Designing a nanobody against CutA

The site on CutA, the divalent-cation tolerance protein, poses a problem of mixed chemistry. Across its helices and loops, small hydrophobic side chains lie among hydroxyls, charges and exposed backbone, so a binder must cover the greasy parts without burying polar groups unpaired.

The target sequence: MSDGNNLVVVFVTAPDGSVASTLARRLVEERLVACVNIVPGVRSLYWWQSEVQESDEVLMLLKARREDVGVIAERIGGLHPYEVPEVVATDVVGGLAAYLDWVRAETERE

The starting nanobody: QVQLVESGGGLVQAGGSLRLSCAASGSISDFFIMGWYRQAPGKQRELVAAITIDGKTYYADSVKGRFTLSRDNAKNTVYLQMNSLKPEDTAVYYCNVKDGSDYWGQGTQVTVSS

Folding the sequences together gives this model.
């Protein structure tokens, strides 16, 4: 079992698959993330303008280095169409060693 | 630094149409997302429509089928065609550009009378 202590999964929501795909492509191309899973069919409930709102959204799962969370959040803040987008990270506690190594390799930047 | 200038707002009767324009001071071909937001009195600003760098569009449910977003890269301009306007569409409409930085226009008033 390989240690995932320098890796994270970052959760990001987007208004639809088109926005999610465009954000995902940019982040992968910049090597900020190794990959993005795009999960449709998310129903979000939240307080907005003093009412509970409901909306259909898309969830993005980013695989990245812990040290890059700040840059990822800032980049998404400057690209995402929401004024305050959801960007939340959780630690990877472990996984398949080859996969974790691949995440590290694909997020190396010169 | 990008400057955005909105135009095309005004007063219109319900059922009418308006076309908003947003001209950018520089090339828009590198902009990641461009779009329109609106803010009615006493409400928070909400996303109305957006177009991504690869030309795909998003519309809020409240405007789908009535509003059409397009762009002209040669003129560095984004358009919002608003048809079948309702009093609920009354707001200040803001153009927005994202390219790693966040740029806003000054806003244009749209008023839909019943």
């Amino acid at each position: 079992m390989s240690d995932g202590n320098n890796l994270v999964v970052v959760f990001v929501t987007a208004p639809d698959g088109s926005v999610a795909s465009t954000l995902a492509r940019r982040l992968v191309e910049e090597r900020l993330v190794a990959c993005v899973n795009i999960v449709p069919g998310v129903r979000s409930l939240y307080w907005w303008q003093s009412e509970v709102q409901e909306s259909d959204e898309v969830l993005m799962l980013l695989k990245a280095r812990r040290e890059d969370v700040g840059v990822i959040a800032e980049r998404i803040g400057g690209l995402h169409p929401y004024e305050v987008p959801e960007v939340v990270a959780t630690d990877v506690v472990g996984g398949l060693a080859a996969y974790l190594d691949w995440v590290r390799a694909e997020t190396e930047r010169e | 630094q990008v400057q955005l200038v909105e135009s095309g707002g005004g007063l219109v009767q319900a059922g009418g149409s308006l076309r908003l324009s947003c001209a950018a001071s520089g090339s828009i071909s590198d902009f990641f997302i461009m779009g329109w937001y609106r803010q009615a009195p006493g409400k928070q600003r909400e996303l109305v429509a957006a177009i991504t760098i690869d030309g795909k569009t998003y519309y809020a449910d409240s405007v789908k089928g009535r509003f059409t977003l397009s762009r002209d890269n040669a003129k560095n301009t984004v358009y919002l065609q608003m048809n079948s306007l309702k009093p609920e569409d009354t707001a200040v409409y803001y153009c927005n550009v994202k390219d790693g930085s966040d740029y806003w226009g000054q806003g244009t008033q749209v008023t839909v009378s019943s």

All structures and binding effects here come from computation, with nothing measured. Residues are numbered sequentially along each chain, without an antibody numbering scheme. A script chooses the substitutions, and each trial is compared with the parent, the best design so far.

What does G100->A do in CDR3, where the glycine's backbone hydrogen-bonds to that of target G78?

Prediction: The modelled interaction gets weaker. No reliable pose emerges, so the cause is uncertain, though the loop as it stands may need glycine's flexibility.

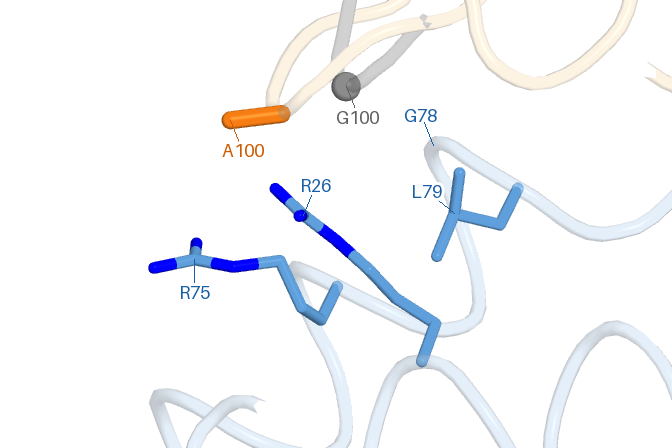
G100->A near target G78 and L79, with the old side chain gray, the new one orange and target residues blue. In every panel, a dashed line is a polar contact in that particular model; the text goes by what most predictions agree on, which may be fewer bonds.

In CDR2, T52 rests against T22 on a target helix. How does T52->Y fare?

Prediction: Binding is expected to stay about the same, and the parent is kept. Tyrosine reaches target V19 as well as T22, but the cost of fitting its ring may cancel any gain.

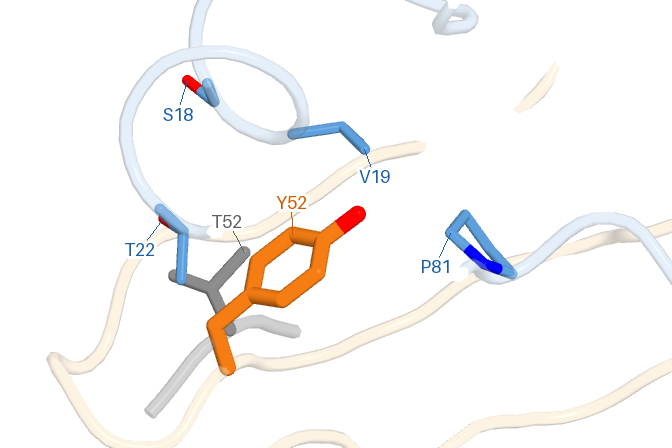
T52->Y beside target S18, V19 and T22.

What about I33->V, K56->T, K98->F and S101->Y together? I33 in CDR1 contacts target P81, K56 in CDR2 meets S18, and in CDR3, K98 lies along target G78 through P81 while S101 grazes G78.

Prediction: The set is predicted to diminish binding. The model cannot place the variant with confidence, and no single substitution can be blamed.

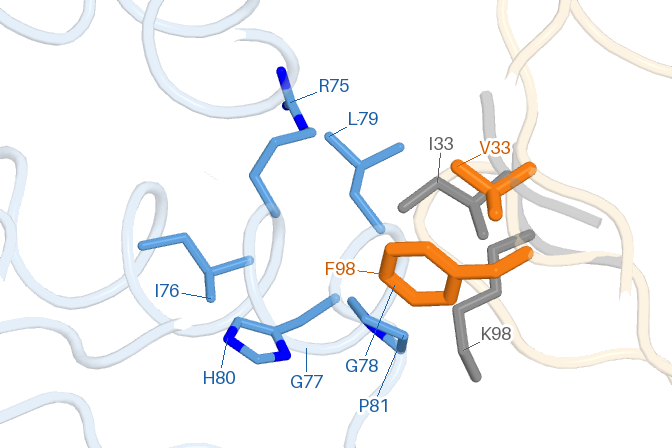
K98->F and I33->V on the parent's pose, near target G78 through P81.

How does T52->N, putting an amide where threonine meets target T22, turn out?

Prediction: It is predicted to be deleterious, and the pose becomes uncertain. Asparagine lacks threonine's methyl group and may be too polar for this spot.

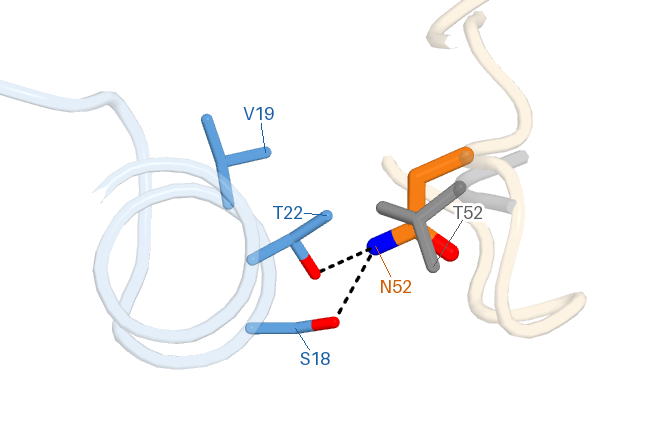
T52->N beside target S18, V19 and T22.

And T52->L, putting a hydrocarbon against the same target T22?

Prediction: The modelled interaction gets much stronger, and this variant becomes the parent. Leucine covers target S18, V19 and T22. Its branched, nonpolar side chain probably fits the helix face more closely than a flat tyrosine ring, while shielding it from water better than a small polar residue.

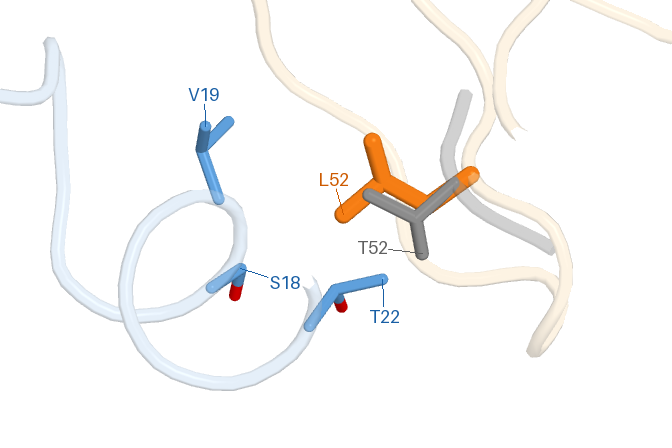
T52->L beside target S18, V19 and T22.

What follows from combining I33->V, T57->V, Y58->R and K98->N? I33 touches target P81 and K98 spans target G78 through P81. In CDR2, T57 skims target D16, and Y58 leans on P15 and D16.

Prediction: The combination is predicted to diminish binding sharply, leaving no dependable pose. Losing the tyrosine ring or the long lysine could matter, but their effects cannot be separated.

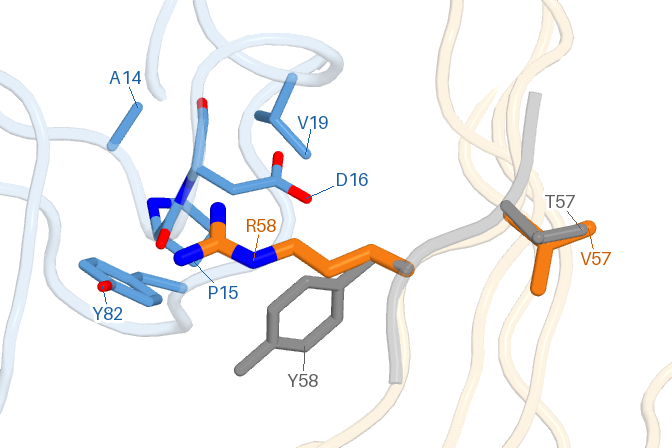
Y58->R and T57->V on the parent's pose, near target P15 and D16.

With L52 in place, what does G100->L do at the backbone hydrogen bond to target G78?

Prediction: It is predicted to be strongly deleterious, with no settled pose. As with alanine, this version of CDR3 may struggle to accommodate a side chain here.

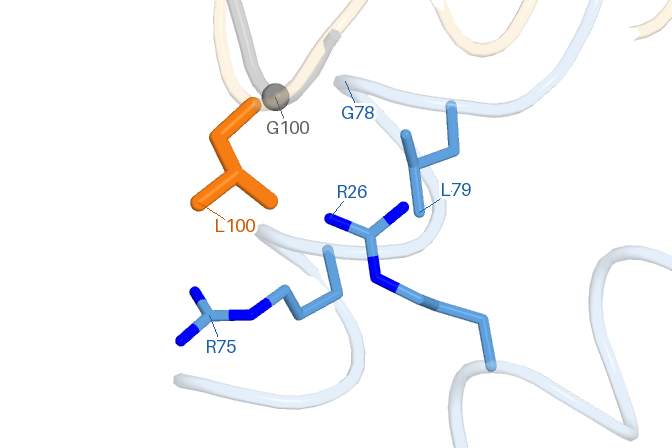
G100->L near target R26, G78 and L79.

How do L52->G, D54->Q, Y58->N and S101->V work together? L52 covers target S18, V19 and T22, and Y58 contacts target P15 and D16. D54 and S101 only brush target T22 and G78, respectively.

Prediction: The modelled interaction gets much weaker, and the placement is unreliable. Stripping both leucine and tyrosine from CDR2 plausibly removes much of its nonpolar contact.

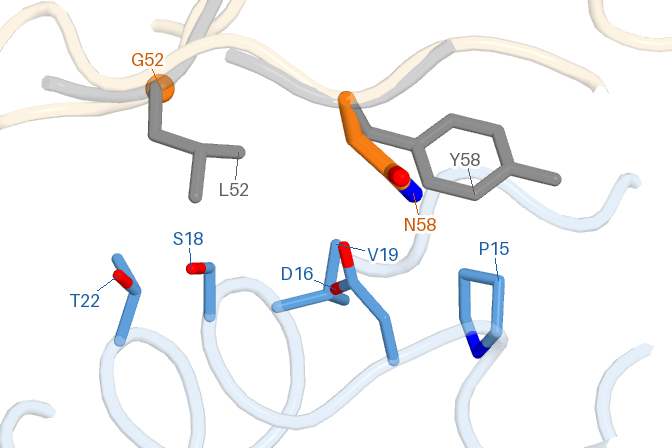
Y58->N and L52->G on the parent's pose, near target P15, D16, V19 and T22.

What does I33->V do alone, trimming a carbon from the side chain against target P81?

Prediction: It is predicted to boost binding and is carried forward. Valine makes only glancing contact with target L79 and P81. Elsewhere, binder D54 gains a hydrogen bond to target T22, while binder Y58 loses touch with target D16. The smaller residue may let the nanobody settle differently, since its own contacts do not explain the gain.

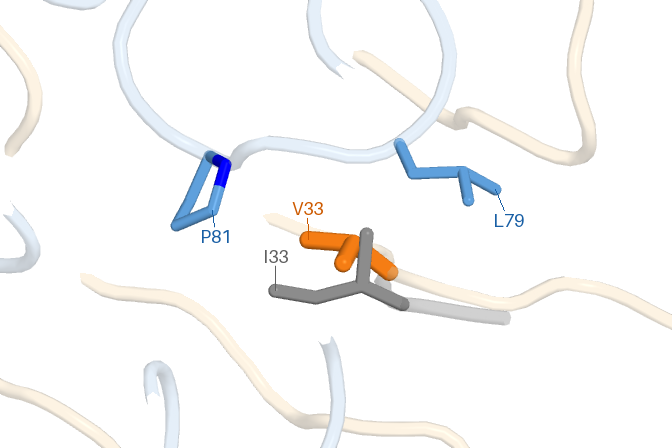
I33->V beside target L79 and P81.

F32 in CDR1 sits between two target helices, against T22, L23, R26 and L79. What is the effect of F32->W?

Prediction: The modelled interaction gets weaker. Tryptophan lies on target R75, G78 and L79, giving up T22, L23 and R26. Other contacts shift too: binder L52 and K56 leave target S18, and binder Q44 loses its backbone hydrogen bond to target Q49. The larger ring seems not to fit phenylalanine's niche.

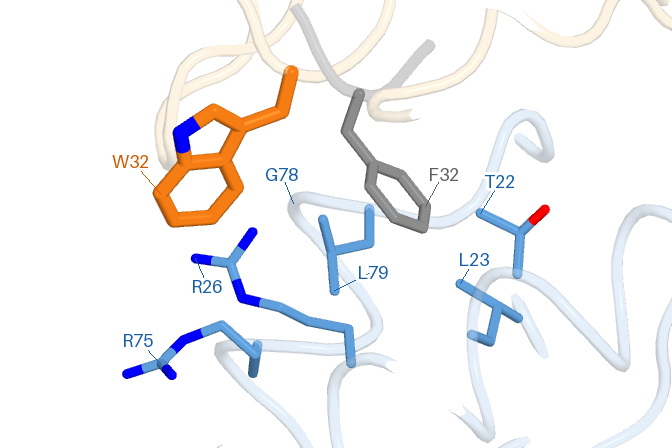
F32->W among target T22, L23, R26, R75, G78 and L79.

And F32->Y, adding a hydroxyl to the ring that meets target T22, L23, R26 and L79?

Prediction: A large loss of binding is predicted, with no trustworthy pose. Together with tryptophan, this suggests a snug site with little room for extra bulk or a polar group.

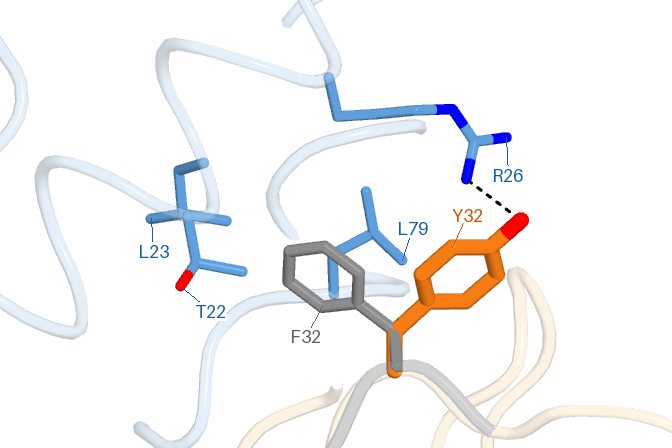
F32->Y among target T22, L23, R26 and L79.

Y58 now rests on target P15. How does Y58->M compare?

Prediction: It is predicted to be highly deleterious. Methionine touches target P15, V19 and P81, but framework residue L47 loses its contacts with target P81 and Y82. A rigid ring may support the surrounding interface in a way that a flexible chain cannot, even one that reaches further across the target.

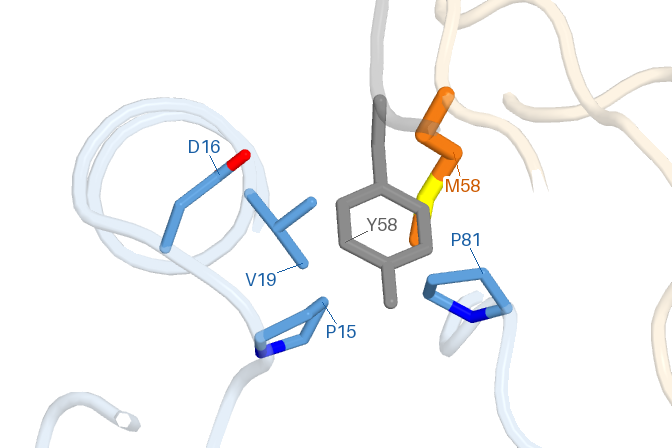
Y58->M near target P15, V19 and P81.

What comes of F32->V, K56->R, K98->E and G100->L? F32 occupies its niche by target L23 and L79, and K56 touches target S18. K98 lies along target G78 through H80, hydrogen-bonding to the H80 backbone, and G100 bonds to the backbone of target G78.

Prediction: The modelled interaction gets far weaker and has no convincing pose. Glutamate cannot donate hydrogen bonds as lysine does, and valine would underfill the niche, but neither effect is isolated.

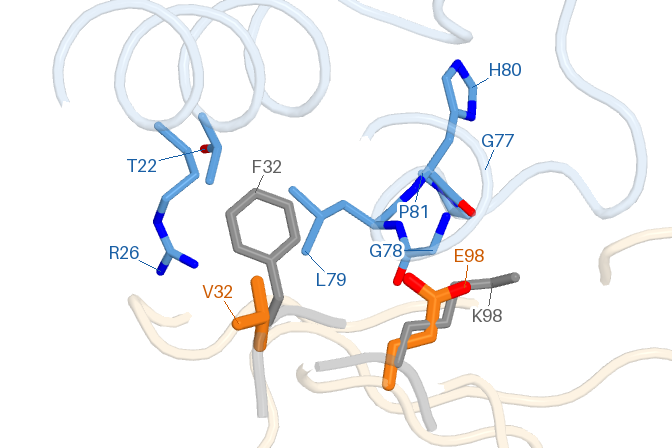
K98->E and F32->V on the parent's pose, near target T22, R26 and G78 through H80.

What does L52->S do where leucine now contacts target S18 and V19?

Prediction: It is predicted to diminish binding greatly. The pose is uncertain, but the result agrees with asparagine's: a small polar side chain probably leaves this helix face poorly covered.

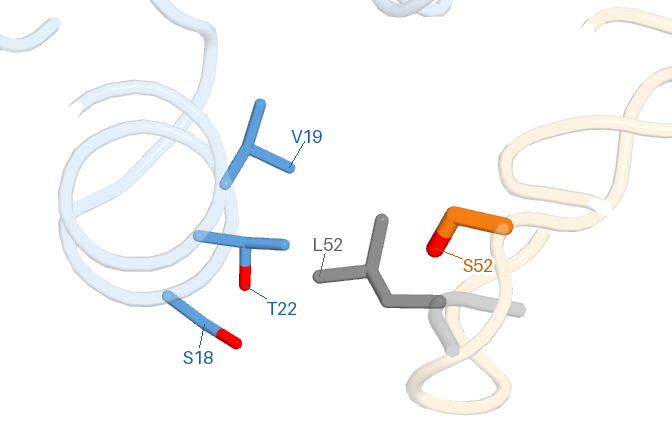
L52->S beside target S18, V19 and T22.

How about L52->F, Y58->P, G100->T and S101->L? L52 contacts target S18 and V19, Y58 rests on target P15, and G100 hydrogen-bonds to target G78, which S101 grazes.

Prediction: Together they are predicted to be very deleterious, and the model finds no clear placement. Proline removes a ring contact and may distort the backbone, though any of the substitutions could contribute.

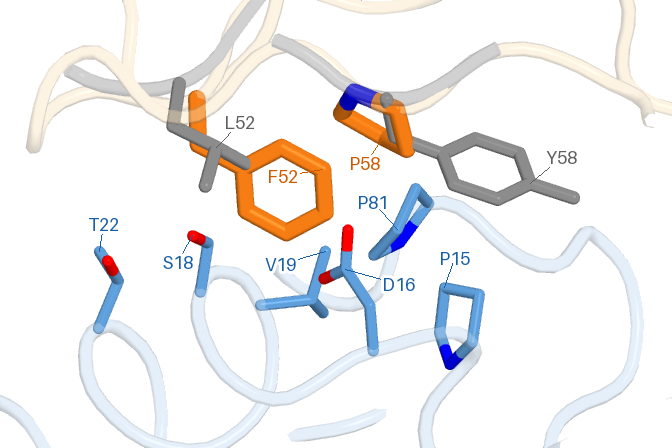
L52->F and Y58->P on the parent's pose, near target P15, S18 and V19.

What happens with M34->V, D99->N, G100->L and D102->S? M34 in CDR1 and D102 in CDR3 make no lasting contact with the target. D99 skims target R75, G78 and L79, and G100 has its backbone bond to target G78.

Prediction: The set is predicted to be beneficial and becomes the parent. L100 keeps the backbone bond and adds side-chain contact with target G78 and L79, while N99 lightly touches target R26, G78 and L79. Binder K56 gains a hydrogen bond to target S21, and binder Y58 regains target D16. On the other side, binder K98 no longer presses against target H80, and binder D61 nears the like-charged target D56.

G100->L alone was predicted to be harmful in an earlier parent, so its effect appears to depend on context. The accompanying changes may reshape CDR3 to admit it, but none can take individual credit.

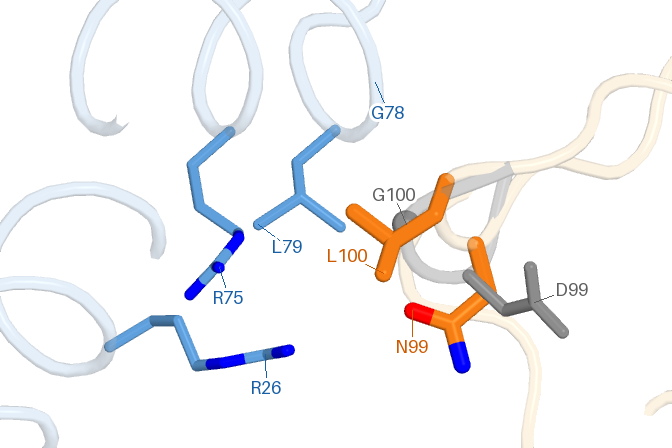
G100->L and D99->N near target R26, R75, G78 and L79.

What does N99->A do, given asparagine's light contact with target R26, G78 and L79?

Prediction: The modelled interaction gets much weaker, with no reliable pose, so N99 stays. Such slight contacts do not explain the loss. Asparagine may instead help hold the loop's shape.

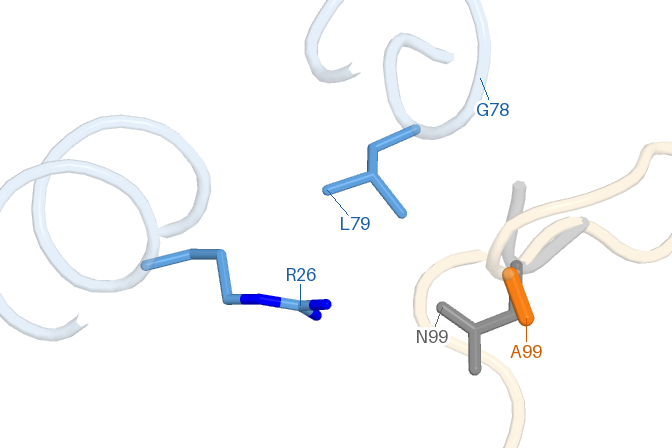
N99->A near target R26, G78 and L79.

The best design carries I33->V, M34->V, T52->L, D99->N, G100->L and D102->S. It has a confidently modelled interface and is predicted to bind far better than the start.

Its sequence: QVQLVESGGGLVQAGGSLRLSCAASGSISDFFVVGWYRQAPGKQRELVAAILIDGKTYYADSVKGRFTLSRDNAKNTVYLQMNSLKPEDTAVYYCNVKNLSSYWGQGTQVTVSS

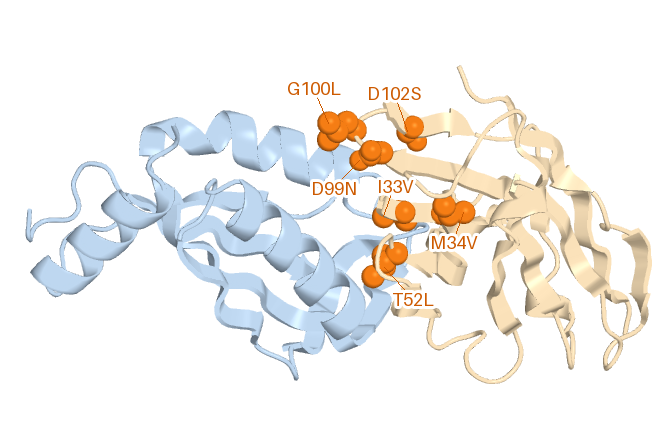
The final complex, with the target pale blue, the binder pale orange and side chains that differ from the start as orange spheres.

The predictions favor closely fitted nonpolar side chains on this target's helices: binder F32 against target T22, L23, R26 and L79, and binder L52 across target S18, V19 and T22. They also favor a compact valine at binder position 33, beside target P81, and tyrosine at 58, by target P15. In CDR3, L100 is favored in the company of N99, V34 and S102, keeping its backbone bond to target G78.

Polar contacts complete the modelled interface, although no trial tests them singly. Binder K98 hydrogen-bonds to the backbone of target G77, H80 and Y82, and binder D54 and K56 bond to target T22 and S21. From the framework, Y37 and Q44 hydrogen-bond to target P81 and Q49, and R45 forms a salt bridge with target E83.

The predictions argue against tryptophan or tyrosine at binder position 32, serine or asparagine at 52, methionine at 58, alanine at 99, and replacing G100 on its own.